Mutations in a nanobody designed against an SDO1/SBDS domain protein

The target was the ribosome maturation protein SDO1/SBDS C-terminal domain-containing protein from Agaricomycetes.

Target sequence: MRVRVTMPVNDGKRLREQIVEGAEKVEGDEMGQEEWEVVMLIDPGQFRVMNELLQKECKGKGRIETMSFAATASS

Starting nanobody, numbered sequentially along the chain: DVQLQASGGGSVQAGGSLRLSCVASQNIDDFYFMGWYRQVPGSQRERVALISPLSPIYAGSVEGRFTISRDNAKNSIYLQMNNLKPEDSAVYYCRAIGSDSYWGQGTQVTVSS

Here is the predicted structure of the unmutated complex.
Amino acid sequence: MRVRVTMPVNDGKRLREQIVEGAEKVEGDEMGQEEWEVVMLIDPGQFRVMNELLQKECKGKGRIETMSFAATASS
Amino acid sequence: DVQLQASGGGSVQAGGSLRLSCVASQNIDDFYFMGWYRQVPGSQRERVALISPLSPIYAGSVEGRFTISRDNAKNSIYLQMNNLKPEDSAVYYCRAIGSDSYWGQGTQVTVSS
Repeated sequence: MRVRVTMPVNDGKRLREQIVEGAEKVEGDEMGQEEWEVVMLIDPGQFRVMNELLQKECKGKGRIETMSFAATASS
Repeated sequence: DVQLQASGGGSVQAGGSLRLSCVASQNIDDFYFMGWYRQVPGSQRERVALISPLSPIYAGSVEGRFTISRDNAKNSIYLQMNNLKPEDSAVYYCRAIGSDSYWGQGTQVTVSS
């Protein structure tokens, strides 16, 4: 499944390794001024693990969203 | 403070099998992922297998031959390596990924033809 993960840039610097290591493929990785955004392919079983990581390590400031081809094309 | 103890390496002939074990100093449910990596001299460590509570991920070169598993009661993960090939020869490292990343000491696997 394709997902987008976003979080504050300082949290992204700290957590990037843990997040991308669980991915099958990283398709995009942008460390912006305020937010880090990564687009990656994960096994569907990893979604709950990623969500747990964001809740525990990012204090609810991180987001994980599933992506579809149509949603990506609209943005 | 997390400690990982890897064992089970050794020498085998091609086509043989080995089982690696990694014991953590704490409950392995505390980690998001655990897995096995390998390194030959002159190369970077490569991911061989990674496991979460729900599912494993394998490198393409080992898929169908290697199986990663968990035993929460023993705070351990295992790598069952079947149909070993000379190109599987490497130092194998256990890794745990939680708030930080932790590595075990390597265990040598040598496969002779």

All structures and binding effects described here were computed, and none was measured experimentally.

The first variant changed nanobody S to G at position 55 in CDR2 and G to S at position 98 in CDR3. S55 had hydrogen-bonded to target D43, while G98 grazed Q18. The pair was predicted to weaken binding greatly, and no reliable complex emerged. Losing the hydroxyl that reached D43 may have contributed.

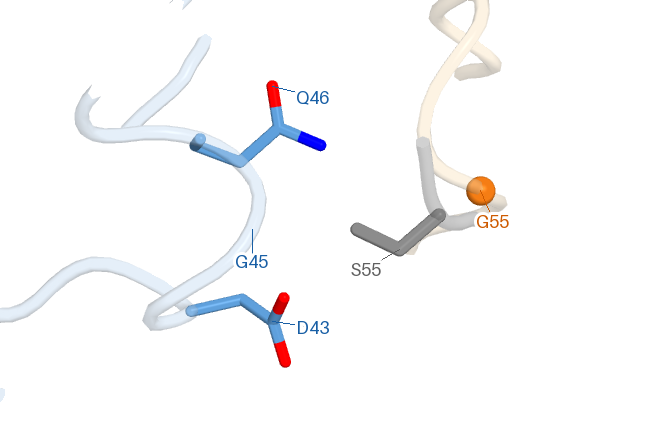
S to G at position 55 near target D43, G45 and Q46, with old side chains gray, new ones orange and target residues blue. In every panel, a dashed line is a polar contact in that particular model; the discussion ignores those that don't recur across predictions.

The next combined F to S at position 33, S to W at 52 and I to A at 57. F33 in CDR1 had rested against target G22, Q46, V49 and M50, while S52 hydrogen-bonded to Q46 and I57 packed against it. This was expected to be a much weaker binder. Its placement was uncertain, plausibly because a nonpolar patch lost its aromatic cover while a bulky ring arrived nearby.

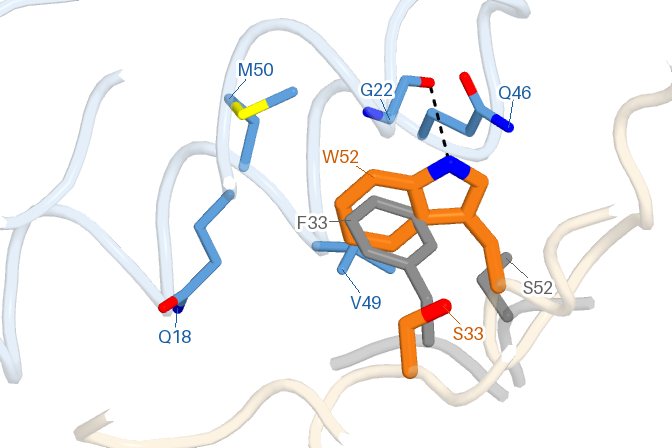
S to W at 52 and F to S at 33, near target G22, Q46, V49 and M50.

Changing S to L at position 52 and I to Y at 57 again replaced CDR2 residues that met target Q46. The variant came out behind in the prediction, without a dependable binding mode. The larger side chains may have crowded that helix.

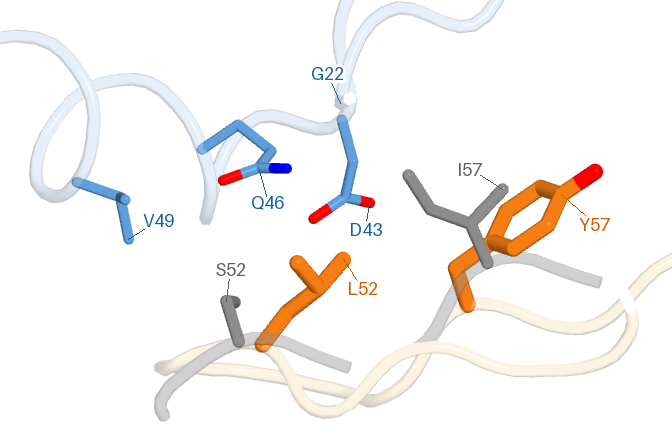
S to L at 52 and I to Y at 57, near target D43, Q46 and V49.

Another variant carried Y to W at position 32, P to N at 53 and S to K at 55. Y32 had lain against target V49, E52, L53 and E57, hydrogen-bonding to the last; P53 brushed V49, and S55 bonded to D43. The mutations were expected to reduce affinity sharply. The complex was poorly defined, perhaps because the hydroxyls at 32 and 55 were both gone.

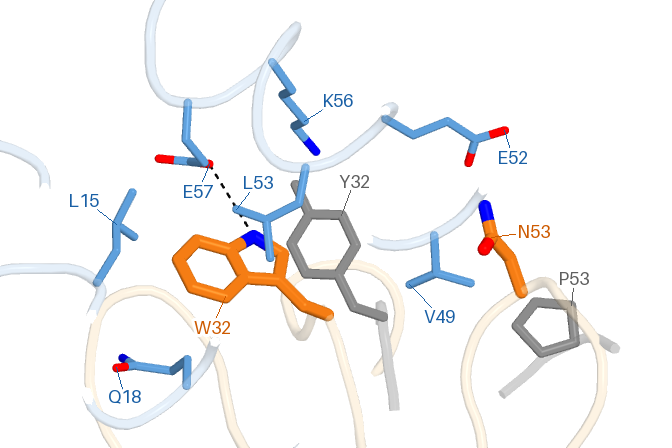
Y to W at 32 and P to N at 53, near target V49, E52, L53 and E57.

Y to A at position 32, S to G at 52 and S to P at 55 replaced the hydrogen-bond partners of target E57, Q46 and D43, respectively. Binding was predicted to weaken greatly, and the nanobody found no convincing position. Removing the tyrosine ring along with these polar groups probably left too little to hold it.

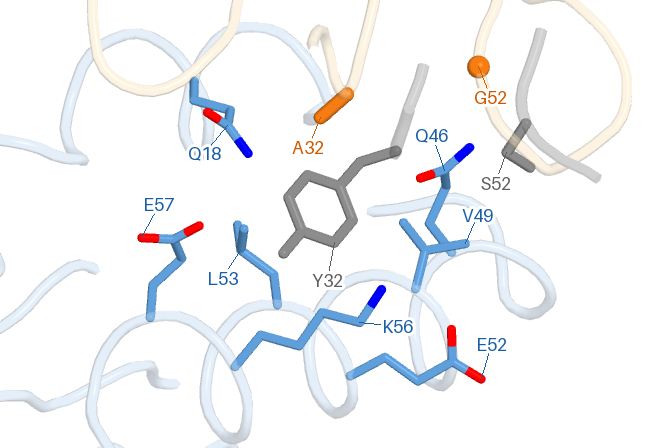
Y to A at 32 and S to G at 52, near target Q46, V49, L53 and E57.

L to G at position 54 was paired with S to I at 101. L54 had leaned on target G45 and R48, whereas S101 in CDR3 had no lasting contact. This variant came out ahead in the prediction and became the template, the basis for further mutation. G54 only skimmed the target, but I101 packed against E17 and Q18. Nanobody R47 gained a salt bridge to E21 and P53 settled on V49, although F33 left Q46 and M50. The added CDR3 packing or a less constrained CDR2 could explain the gain.

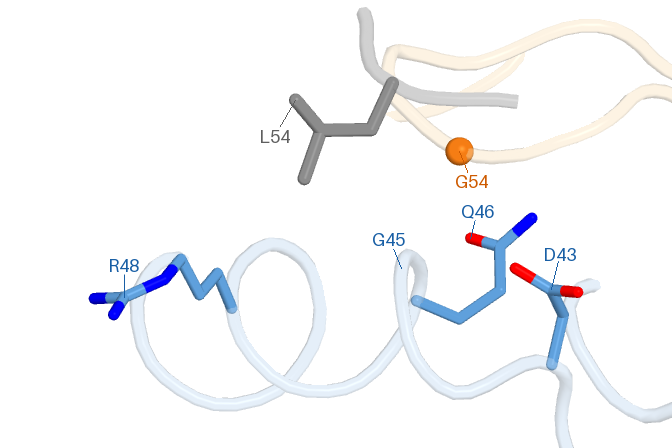
L to G at position 54, near target D43, G45, Q46 and R48.

S to Y at position 52 and R to D at 95 followed. S52 had bonded to target Q46, and R95 in CDR3 formed salt bridges with E17 and E21. A far weaker binder was expected, and no credible complex was obtained. Aspartate probably faced repulsion from the glutamates, and tyrosine may have been too large.

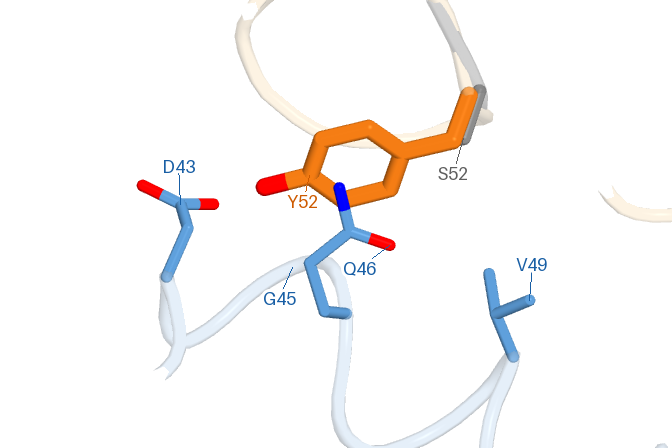
S to Y at 52, overlaid on the template's pose near target Q46 and V49.

The next mutations were I to Y at position 57, S to N at 99 and I to Q at 101. In the template, I57 touched target E24, S99 hydrogen-bonded to E57 and through its backbone to Q18, and I101 covered E17 and Q18. The variant fell far behind in the prediction. With no trustworthy placement, the cause was unclear, though disturbing the CDR3 contacts was one possibility.

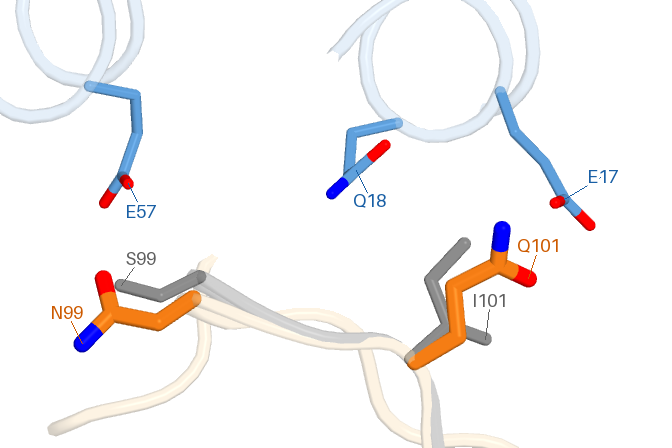
I to Q at 101 and S to N at 99, overlaid on the template's pose near target E17, Q18 and E57.

F to W at position 33 and I to F at 101 enlarged residues that had met target G22 and V49, and E17 and Q18, respectively. These were expected to reduce affinity. W33 additionally reached Q46 and M50 and bonded to the Q18 backbone, while F101 kept the earlier partners. However, nanobody R47 lost its salt bridge to E21, L50 its packing there, and S52 its bond to Q46, suggesting that the bigger rings displaced their neighbors.

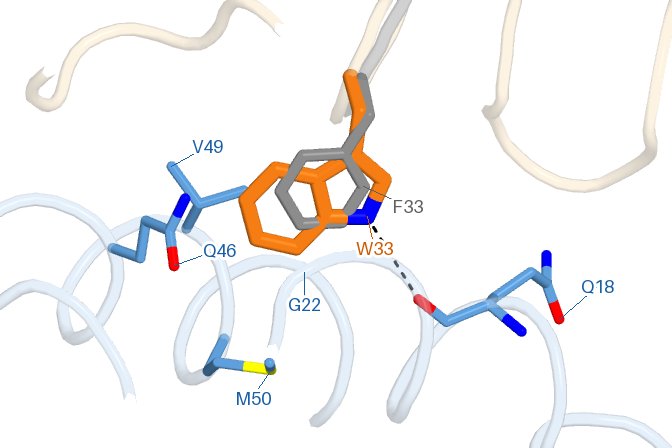
F to W at position 33, near target Q18, G22, Q46, V49 and M50.

G to D at position 54 came with D to N at 100 and I to S at 101. G54 had skimmed target D43, G45 and Q46, D100 grazed Q18, and I101 packed on E17 and Q18. Predicted binding was essentially unchanged, and the template was kept. D54 formed a salt bridge with target R48, but S101 scarcely reached E17 and the nanobody's R47 salt bridge disappeared. Gains and losses apparently balanced.

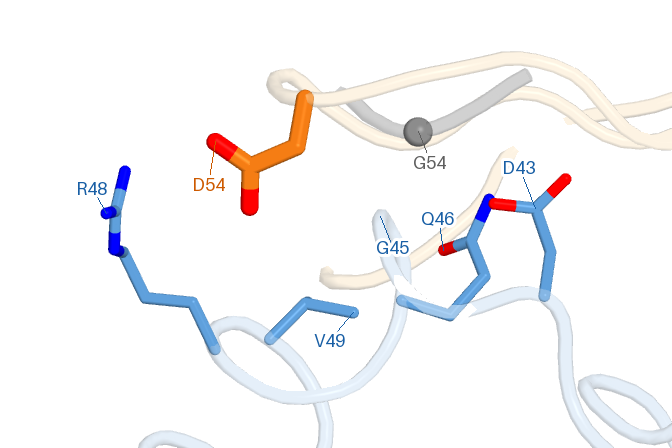
G to D at position 54, near target G45, Q46 and R48.

P to R at position 53 and I to V at 97 altered residues lying against target V49, and Q18 and E21, respectively. The pair was predicted to strengthen binding and was carried into the template. R53 made a salt bridge with E52, while V97 kept the isoleucine's partners. F33 gained packing on E21 and M50, although the R47 salt bridge was lost. The new charge pair was a plausible cause, but it was not tested alone.

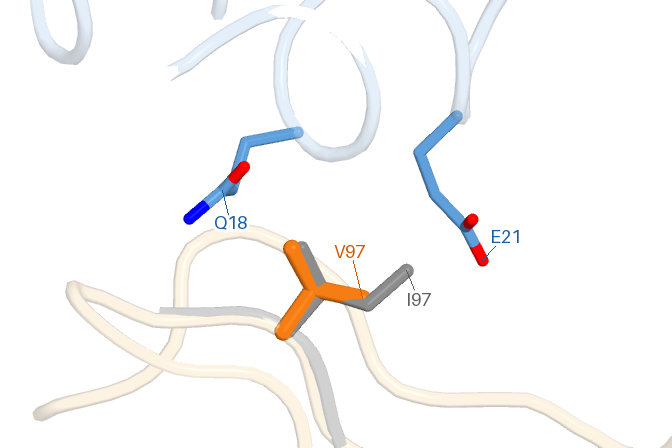
I to V at position 97, beside target Q18 and E21.

L to D at position 50 and R to S at 95 both concerned target E21, against which L50 packed and with which R95 formed a salt bridge. Affinity was expected to drop steeply, and the binding mode was unresolved. Removing a positive charge and adding a negative one probably suited this glutamate poorly.

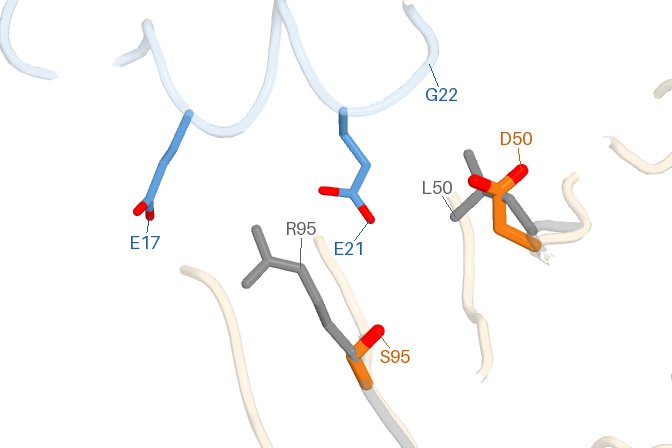
L to D at 50 and R to S at 95, overlaid on the template's pose near target E17, E21 and G22.

S to G at position 99 and I to L at 101 changed CDR3 where S99 bonded to target Q18 and E57 and I101 covered E17 and Q18. The variant came out far behind in the prediction. Only the bond to E57 vanished, so the contacts hardly explained so large an effect; glycine may have loosened the loop.

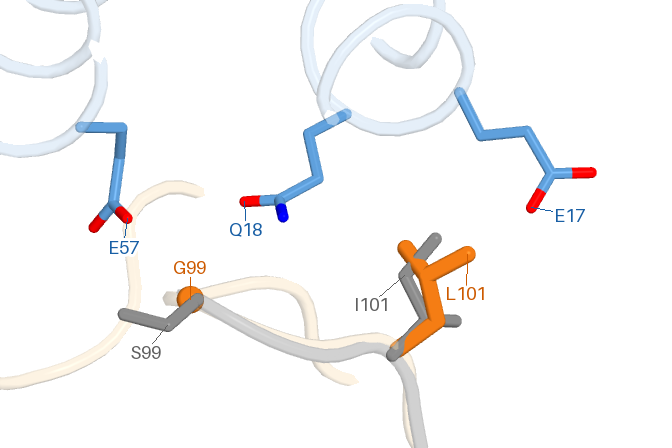
I to L at 101 and S to G at 99, near target E17, Q18 and E57.

In CDR1, Y to N at position 32 accompanied F to W at 33. Y32 had spanned target E52, L53, K56 and E57, and F33 covered E21, G22, V49 and M50. This was expected to be a much weaker binder, and its orientation was uncertain. Asparagine was probably too short and polar to replace the tyrosine.

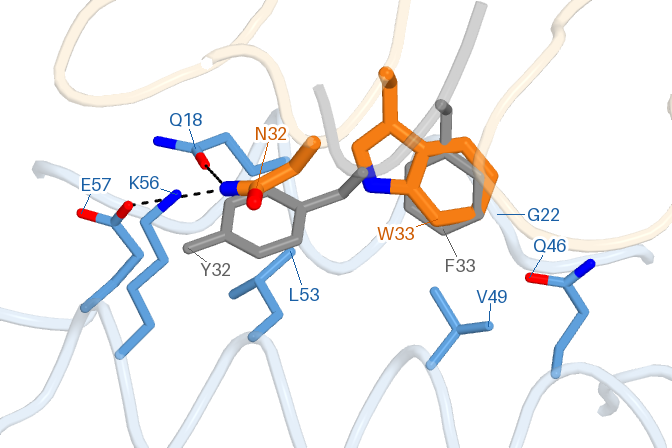
F to W at 33 and Y to N at 32, near target G22, V49, L53 and E57.

S to I at position 55 and S to L at 99 replaced serines whose backbones bonded to target Q46 and Q18, respectively; S99 also bonded to E57. The mutations were predicted to weaken binding greatly. I55 packed on G45 without the Q46 bond, L99 kept only the Q18 bond, and Y32 left E52. Bulky nonpolar groups seemed ill suited to these polar surroundings.

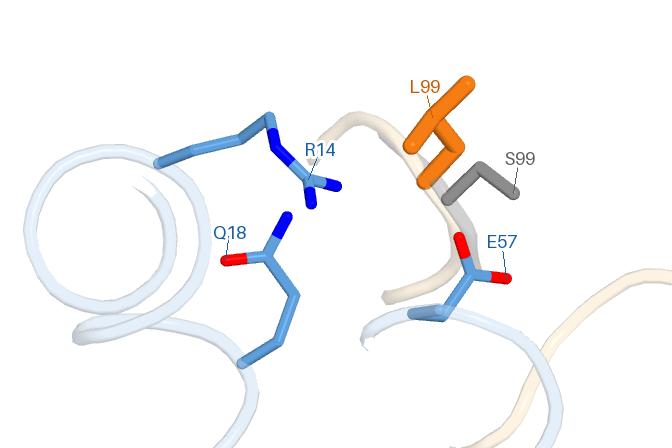
S to L at position 99, near target R14, Q18 and E57.

Y to N at position 32 was then combined with F to Q at 33 and L to H at 50. The rings had covered target residues including V49, M50 and L53, and L50 touched E21. A large reduction in affinity was expected, with no well-defined complex. The polar replacements probably sacrificed the central hydrophobic packing.

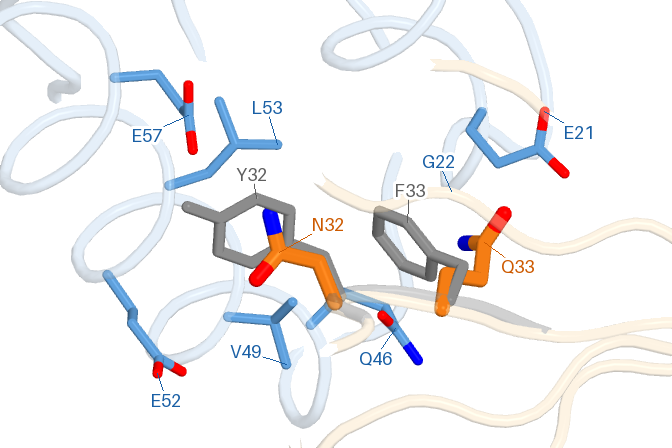
F to Q at 33 and Y to N at 32, overlaid on the template's pose near target V49, L53 and E57.

Another variant combined S to A at position 52, P to T at 56 and G to T at 98. S52 had bonded to target Q46, P56 made no persistent contact, and G98 grazed Q18. These mutations were expected to enhance affinity and were retained. The new residues had little or no target contact, but Y32 regained V49, F33 regained Q46, and S55 bonded to D43 instead of Q46. The S99 bond to E57 was lost. The benefit may have come indirectly, through reseating of the loops.

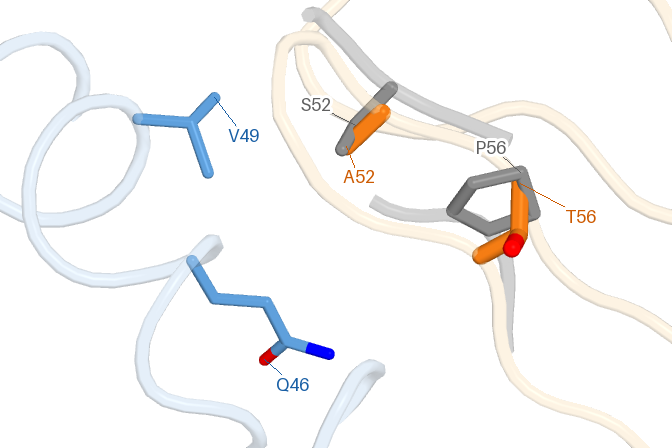
S to A at 52 and P to T at 56, near target Q46 and V49.

This variant was the best overall, with a confidently modelled interface and far stronger predicted binding than the starting nanobody. It carried A52, R53, G54, T56, V97, T98 and I101.

Final sequence: DVQLQASGGGSVQAGGSLRLSCVASQNIDDFYFMGWYRQVPGSQRERVALIARGSTIYAGSVEGRFTISRDNAKNSIYLQMNNLKPEDSAVYYCRAVTSDIYWGQGTQVTVSS

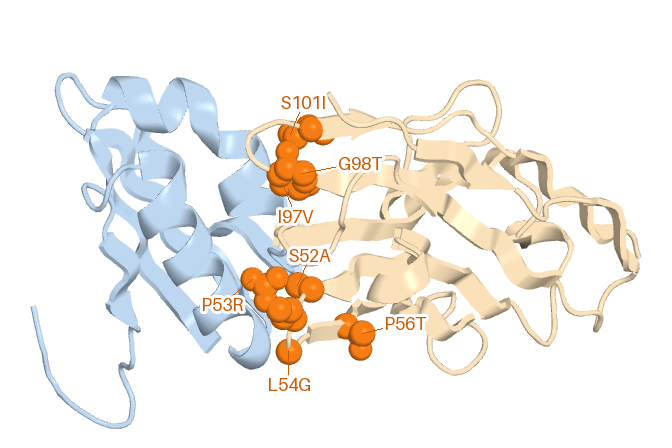
The final complex, with the target pale blue, the nanobody pale orange and side chains differing from the start as orange spheres.

The predictions favored nanobody Y32 and F33 as aromatic cover for target V49, M50 and L53, with the tyrosine also bonding to E57. They favored positive charges facing glutamates, R95 at E21 and R53 at E52, with framework Y37 and R47 hydrogen-bonding around E21. Aliphatic L50, V97 and I101 suited the stretch containing E17, Q18 and E21, while small polar S55 and S99 suited D43 and Q18. Alanine served at position 52 without a hydrogen bond. Although mutations were always tested in combination, the predictions argued against bulk at 52, tryptophan at 33, acidic residues facing E21, and replacing Y32, S55, R95 or S99.